The target is a response regulator receiver domain-containing protein from Aquimonas.

Target sequence: MSGDKGQGLRLLHVEDDPAIRAIARIALTQVGQFTLLSCASGAEALENAPGFDPHILLLDVMMPGMDGPTTLRGLAGRMPLEDRLVMFMTAKVQPSDIEAYRAEGAQGVIIKPFDAMRLYRTVLDEWEALRERRSRA

Starting minibinder: GIITLNVPAIEAKGKSKYATVKMDTDKGEVKAEFNDKEITKRTADVLKKKYDVKADDHTIILDNVPEEELRERKFEIAIIHLQQVIEIRKQ

Backbone model:
């Protein structure tokens, strides 16, 4: 079981709400066993993500100042993203919104409110799917 | 052993809101202590939907938790507490 979680994977989480960041920290580190860098803003993520070198990026969509898609575009100018899992976290559930996020480069979307005890599994499933697609290409 | 999780404070009416959640593997017990009576009640009400919960104004106890579930129950209580802090902030 311990080898079935996020051990060895670096995960960047960007979220402006401090209480949601605290929930996600428990969910992704204590429960999911990822190595976590947690940023309160897009600007903080742009500054710190290249040095952290994340395998996985979870970006909240709606943030003051710099939203998730803008943050992703900024990150693309600072680090290669092609082998990394990018997921947006959003309350918007319309199919057109999801299609737009995929067009921005996200491989998946997490709908808020999310199940904190299951979040790590959702992320791992998408990570493993990305790796399988890349190994077959 | 006893594992303590300190939840980040969200200030309400000039007071920080904290939860300390402990587990005791020898007793099959998860005990949460809160410094806010309303948050304690809200958290207990949510947990009672799934578990047999003992609670007072500042304490929640789950007994007879299987050893392999103690860590998960601890985190579940901490998460539900934070969710209740968020819900009160919306009011």
């Amino acid at each position: 079981m311990s080898g079935d979680k996020g051990q060895g994977l670096r995960l960047l989480h960007v979220e402006d709400d401090p209480a949601i960041r605290a929930i996600a920290r428990i969910a992704l580190t204590q429960v999911g066993q990822f190595t976590l860098l947690s940023c309160a803003s897009g600007a903080e993520a742009l500054e710190n993500a290249p040095g952290f070198d994340p395998h996985i990026l979870l970006l909240d969509v709606m943030m003051p100042g710099m939203d998730g898609p803008t943050t992703l575009r900024g990150l693309a100018g600072r680090m290669p993203l092609e082998d990394r899992l990018v997921m947006f976290m959003t309350a918007k559930v319309q199919p057109s919104d999801i299609e737009a996020y995929r067009a921005e480069g996200a491989q998946g979307v997490i709908i808020k409110p999310f199940d904190a005890m299951r979040l790590y599994r959702t992320v791992l499933d998408e990570w493993e799917a990305l790796r399988e697609r890349r190994s077959r290409a | 052993g006893i594992i303590t999780l300190n939840v980040p404070a969200i200030e309400a009416k000039g007071k920080s809101k904290y939860a300390t959640v402990k587990m005791d593997t020898d007793k099959g017990e998860v005990k949460a202590e809160f410094n806010d009576k309303e948050i304690t009640k809200r958290t207990a009400d949510v947990l009672k939907k799934k578990y047999d919960v003992k609670a007072d104004d500042h304490t929640i106890i789950l007994d007879n938790v299987p050893e392999e579930e103690l860590r998960e129950r601890k985190f579940e209580i901490a998460i539900i507490h934070l969710q209740q802090v968020i819900e009160i902030r919306k009011q």

All structures and all shifts in binding described here are computed predictions, with no experiment to confirm them.

## Mutant 1: Phe75→Leu

Phe75, on the binder's second helix, rests against the target's Ile26, Gln30 and Val31. With leucine in its place, the mutant ranks lower than the parent sequence, here the starting design. The model cannot place it reliably on the target, so its contacts are unknown. Leucine keeps the hydrophobic character, which makes this hard to explain by side-chain chemistry alone.

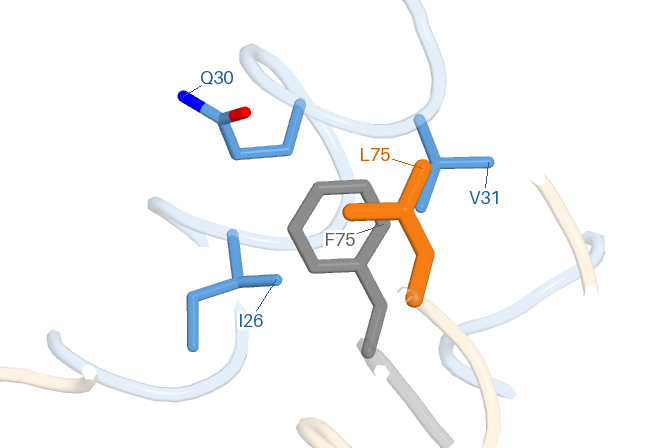
Phe75→Leu beside target Ile26, Gln30 and Val31, with the old side chain gray, the new one orange and target residues blue. Here and below, any dashes link polar atoms that lie close in one sampled model; the description keeps to bonds found in a majority of the models.

## Mutant 2: Leu82→Lys

Further along that helix, Leu82 lies against Ala22 and Ile23 of the target. Lysine here brings a predicted loss, and no dependable binding arrangement emerges. Burying a charge is costly unless a partner replaces the water it gives up, and these nonpolar neighbours probably offer no such compensation.

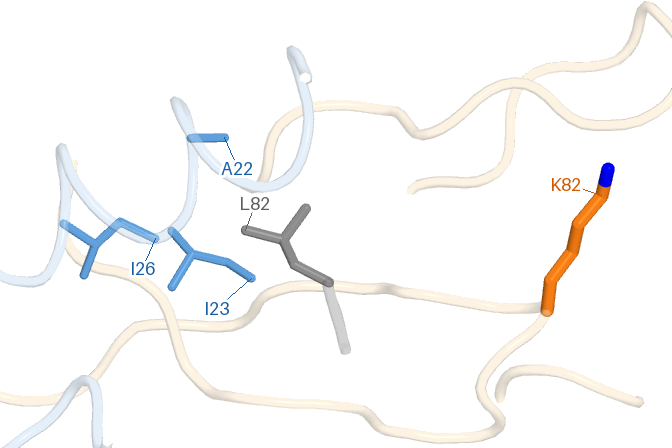
Leu82→Lys overlaid on the parent's pose, with target Ala22, Ile23 and Ile26.

## Mutant 3: Leu5→Ala + Arg71→His + Phe75→Gln

Leu5, on the binder's first strand, grazes target Ile26. Arg71, on the second helix, hydrogen-bonds to target Gln30, including its backbone, and Phe75 covers the patch alongside. The combination comes out behind in the prediction, with its placement uncertain. Histidine may be too short to reproduce arginine's bonds, but the three substitutions cannot be judged separately.

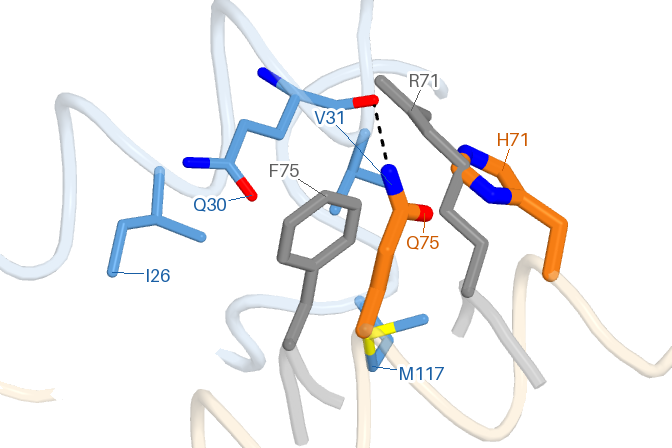
Phe75→Gln and Arg71→His near target Ile26, Gln30, Val31 and Met117.

## Mutant 4: Ile79→Val

The binder's Ile79 spans from Ile26 on a target helix to Ala116 on a target loop. The valine mutant is inferior by the score and lacks a trustworthy pose. Valine is just one carbon smaller, so the site may need isoleucine's full reach.

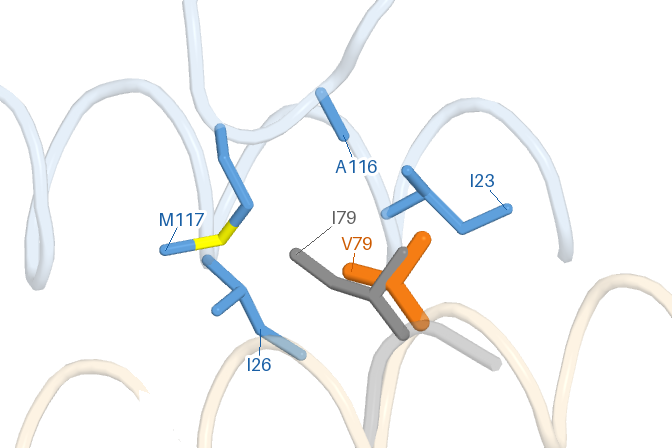
Ile79→Val superimposed on the parent's pose, among target Ile23, Ile26, Ala116 and Met117.

## Mutant 5: Ile10→Val + Glu72→Asp + Phe75→Asp

Ile10, on the binder's second strand, touches target Ala19, while Glu72 leans on target Met117 and Phe75 sits by target Ile26, Gln30 and Val31. This mutant ranks lower, and the model settles on no clear complex. Every side chain gets smaller, and Asp75 would bring a charge to a largely nonpolar patch. Either effect could contribute.

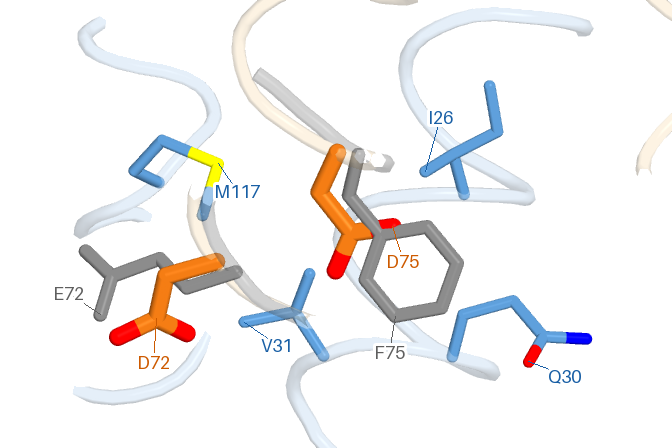
Phe75→Asp and Glu72→Asp mapped onto the parent's pose, with target Ile26, Gln30, Val31 and Met117.

## Mutant 6: Glu76→Gln

Glu76, on the binder's second helix, only brushes target Met117. Removing its charge while keeping its shape gives a predicted loss and leaves the docking in doubt. So faint a contact does not explain the result.

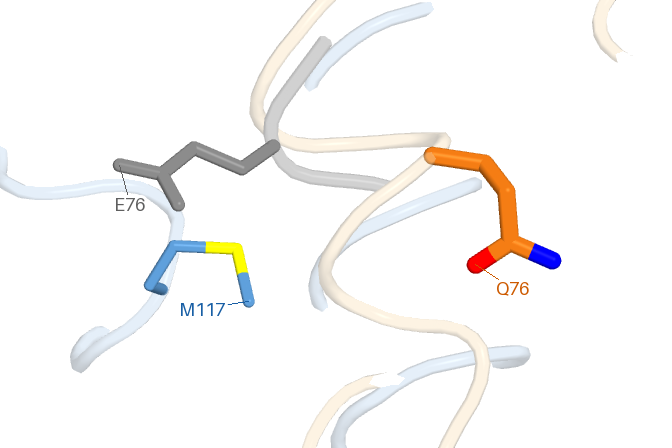
Glu76→Gln overlaid on the parent's pose, next to target Met117.

## Mutant 7: Phe75→Met + Leu82→Phe + Ile86→Met

These binder positions run along one helical face, with Phe75 at the target's Ile26, Gln30 and Val31, Leu82 at its Ala22 and Ile23, and Ile86 at its Ala19. The prediction puts the mutant behind, without a credible pose. All the replacements are hydrophobic, suggesting that shape matters too, though no single substitution can be blamed.

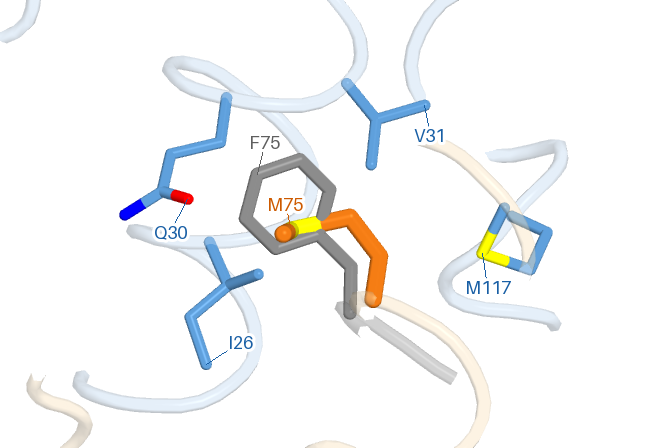
Phe75→Met with target Ile26, Gln30, Val31 and Met117.

## Mutant 8: Phe75→Gln + Gln83→Val

Here the change at Phe75, the binder's contact with target Ile26, Gln30 and Val31, is paired with one at Gln83, which skims target Ile23. By the score, the pair is inferior, and its position on the target is unresolved. Valine's branched side chain is generally less comfortable in a helix, which may play a part, but its effect is entangled with that of Gln75.

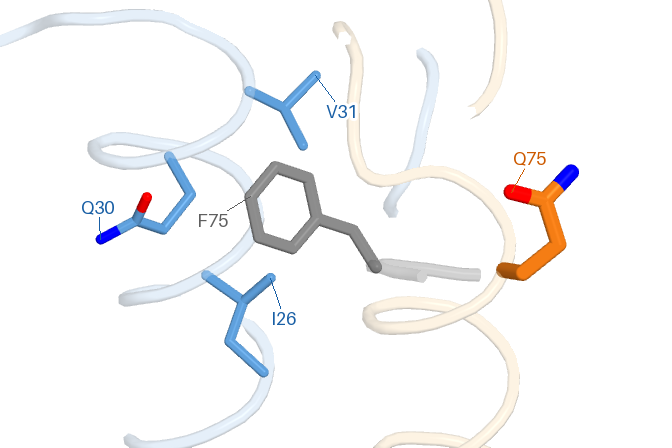
Phe75→Gln superimposed on the parent's pose, beside target Ile26, Gln30 and Val31.

## Mutant 9: Leu5→Met + Glu72→Gln

In the binder, Leu5 makes glancing contact with target Ile26, and Glu72 rests on target Met117. These conservative substitutions rank lower together, again with no reliable complex. Methionine is more flexible than leucine and glutamine lacks glutamate's charge, but the contacts point to neither as the cause.

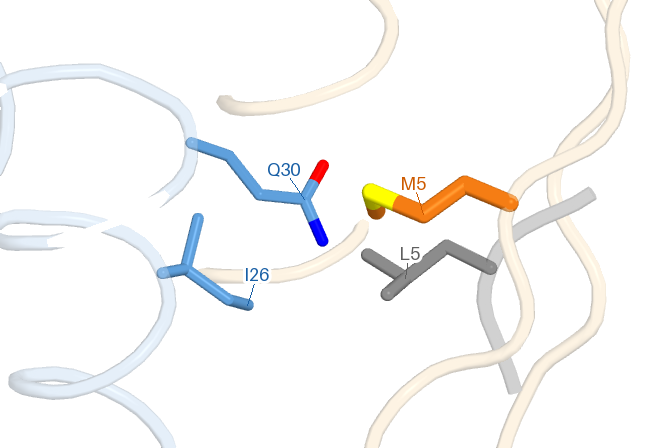
Leu5→Met near target Ile26 and Gln30.

## Mutant 10: Arg89→Ser

Near the end of the binder's second helix, Arg89 forms a salt bridge with Asp17 in a target loop. A predicted loss follows the change to serine, and the pose becomes uncertain. Serine is short and neutral, so the likely cost is the charge pairing that secures this end of the helix.

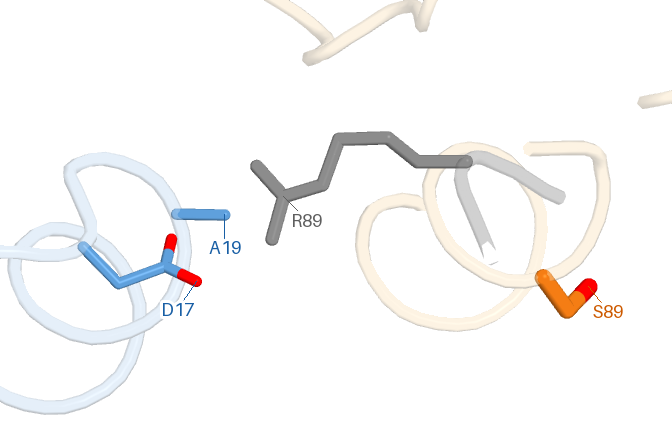
Arg89→Ser mapped onto the parent's pose, with target Asp17 and Ala19.

## Mutant 11: Ile3→Lys + Phe75→Gln

Ile3, on the binder's first strand, has no lasting contact with the target, whereas Phe75 meets the target's Ile26, Gln30 and Val31. This mutant comes out far ahead in the prediction and becomes the parent sequence.

Gln75 lies against target Gln30 and Val31 and donates a hydrogen bond to the Gln30 backbone. Binder Ile10 also picks up target Pro18. The new bond is a tempting explanation, yet Gln75 was present in mutants 3 and 8, which both ranked lower. Lys3 stays clear of the target, so any help it gives is presumably indirect. This comparison alone cannot divide the credit.

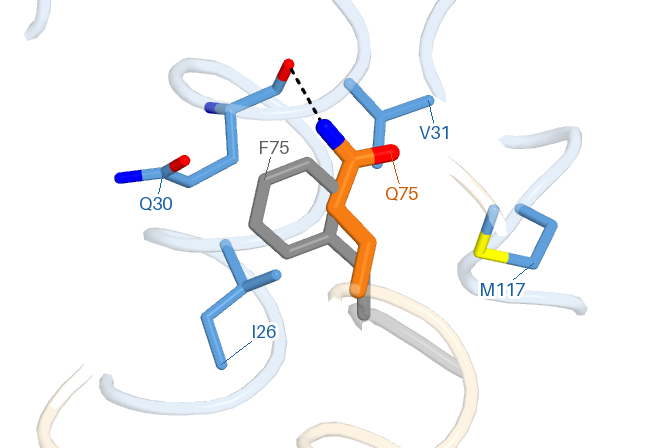
Phe75→Gln among target Ile26, Gln30, Val31 and Met117.

## Mutant 12: Thr43→Val

Thr43 belongs to the binder's first helix and makes no persistent contact with the target. Valine has nearly the same shape, with a methyl in place of the hydroxyl. The mutant ranks far lower than the new parent sequence, and the model can no longer dock it with confidence. Interface contacts offer no explanation, though the hydroxyl may support the binder's own fold.

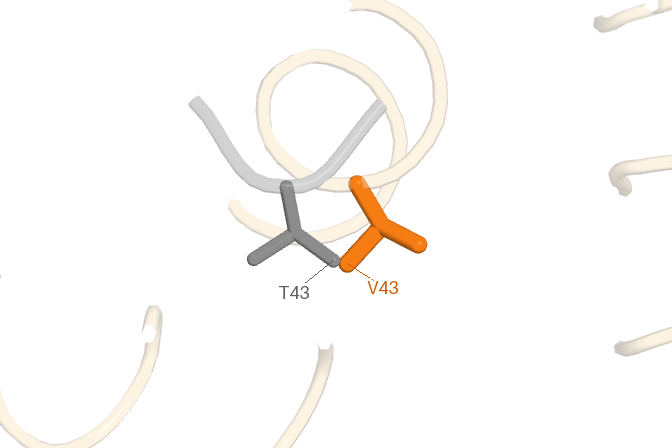
Thr43→Val, with no target residue close enough to draw.

## Mutant 13: Ile79→Glu

In the current parent sequence, Ile79 nestles among the target's Ile26, Ala116 and Met117. Glutamate produces a large predicted loss. The binder adopts a different pose, in which Glu79 retains only target Ile26. A carboxylate is probably unwelcome in this hydrophobic site. Together with the valine mutant, this suggests that position 79 needs both nonpolar character and enough bulk.

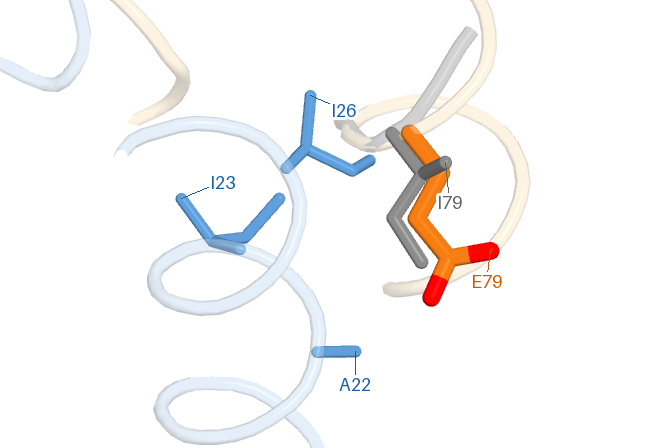
Ile79→Glu with the old binder laid onto the new pose, beside target Ala22, Ile23 and Ile26.

## Mutant 14: Gln75→Leu

Binder Gln75 hydrogen-bonds to the backbone of target Gln30 and touches both that residue and Val31. The leucine mutant is superior by the score and takes over as the parent sequence.

Leu75 gives up that bond and Val31, and sits against target Ile26 and Gln30. Binder Arg71 gains a hydrogen bond to Gln30, while Ile79 loses touch with target Met117. Hydrophobic contact with Ile26, with arginine handling the polar work, plausibly suits this arrangement better.

Recall that Leu75 ranked lower in mutant 1. That sequence differs from this one only at position 3, so Lys3 is what separates the two predictions, although no target contact shows how. A substitution's value can depend on the rest of the binder.

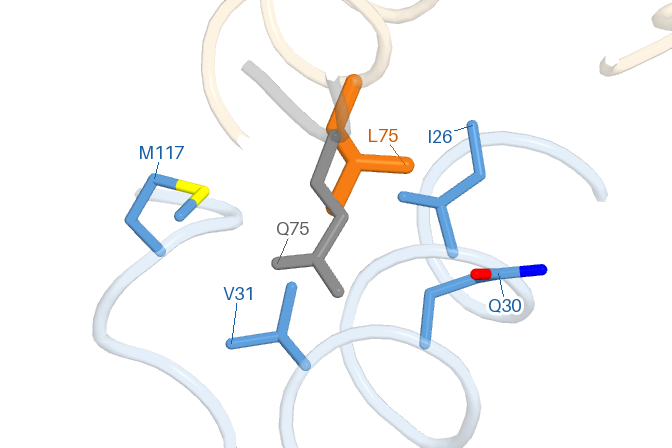
Gln75→Leu with target Ile26, Gln30, Val31 and Met117.

## Mutant 15: Thr43→Val

The substitution at binder Thr43 returns, now alongside Leu75, with the threonine still away from the interface. The mutant falls far behind in the prediction. Val43 does not engage the target either, yet the binder docks differently. A large setback in two backgrounds strengthens the inference that threonine has a structural role within the binder.

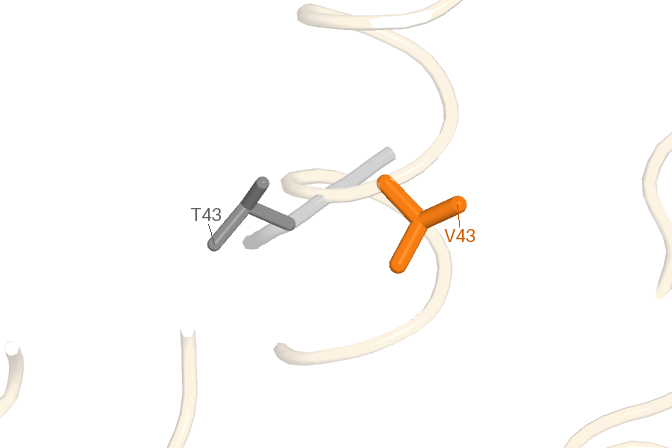
Thr43→Val in the Leu75 background, with no target residue within drawing range.

## Mutant 16: Lys74→Met + Ala78→Gly + His81→Phe

All three positions are on the binder's second helix. Ala78 lightly touches target Ile26, while Lys74 and His81 have no regular partner on the target. The result is a predicted gain, and all three substitutions enter the parent sequence.

None of the new residues holds a contact with the target, so the interface does not account for the gain. Methionine and phenylalanine might improve packing within the binder, and glycine might make room near target Ile26, although it usually destabilizes helices. The benefit can be assigned only to the set.

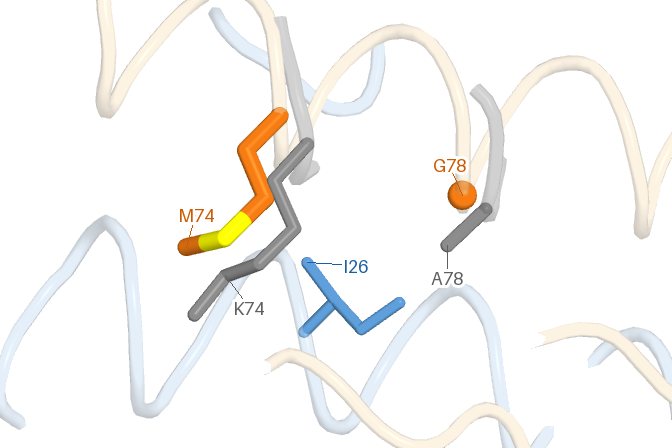
Ala78→Gly and Lys74→Met, with target Ile26.

## Mutant 17: Leu5→Ala + Gln83→Met

Both binder residues sit at the fringe of the interface, Leu5 just reaching target Ile26 and Gln83 just reaching target Ile23. The mutant ranks far lower. Ala5 no longer meets the target, and Met83 only grazes its Ile23 and Phe114. Elsewhere, binder Ile10 loses target Pro18, and Arg71 loses a hydrogen bond to target Gln30. These scattered losses suggest a wider shift, perhaps because Leu5 helps brace the binder, but either substitution could be responsible.

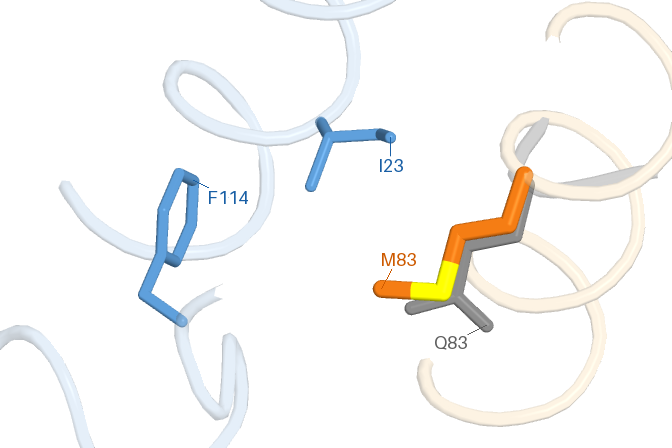
Gln83→Met beside target Ile23 and Phe114.

## The resulting design

The best design overall is mutant 16, which carries Ile3→Lys + Lys74→Met + Phe75→Leu + Ala78→Gly + His81→Phe. It ranks far higher than the starting design, and its interface is predicted with confidence.

Final sequence: GIKTLNVPAIEAKGKSKYATVKMDTDKGEVKAEFNDKEITKRTADVLKKKYDVKADDHTIILDNVPEEELRERMLEIGIIFLQQVIEIRKQ

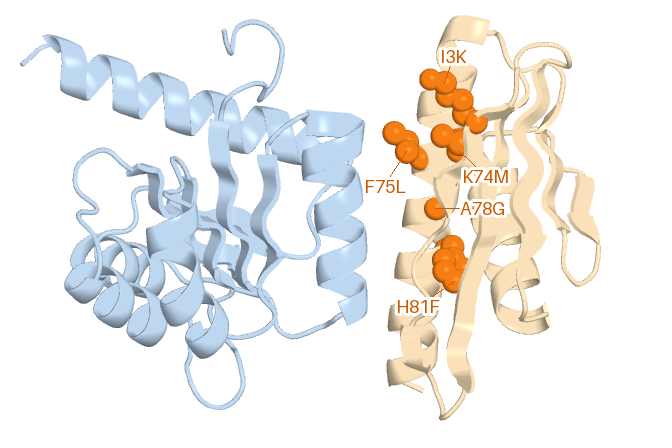
The whole final complex, with the target pale blue, the binder pale orange and side chains that differ from the start as orange spheres.

The predictions favor a binder that lays a hydrophobic helical face along the target's surface from Ala19 to Gln30. Binder Leu75 covers target Ile26 and Gln30, Ile79 bridges Ile26 and Ala116, Leu82 meets Ala22 and Ile23, and Ile86 meets Ala19. Around this stripe, binder Pro8 rests on target Ala22, Ile10 on Pro18 and Ala19, and Glu72 on Met117. Long, positively charged side chains suit the two ends, where binder Arg71 hydrogen-bonds to target Gln30 and Arg89 pairs with target Asp17. The evidence is most direct for positions 75, 79, 82 and 89, which were each changed alone.

Away from the interface, the predictions favor Lys3, the background in which Leu75 pays off, along with Thr43 and the set of Met74, Gly78 and Phe81. They disfavor glutamate at binder position 79 or lysine at 82, shortening Ile79, removing the Arg89 salt bridge, neutralizing Glu76 and replacing Thr43 with valine.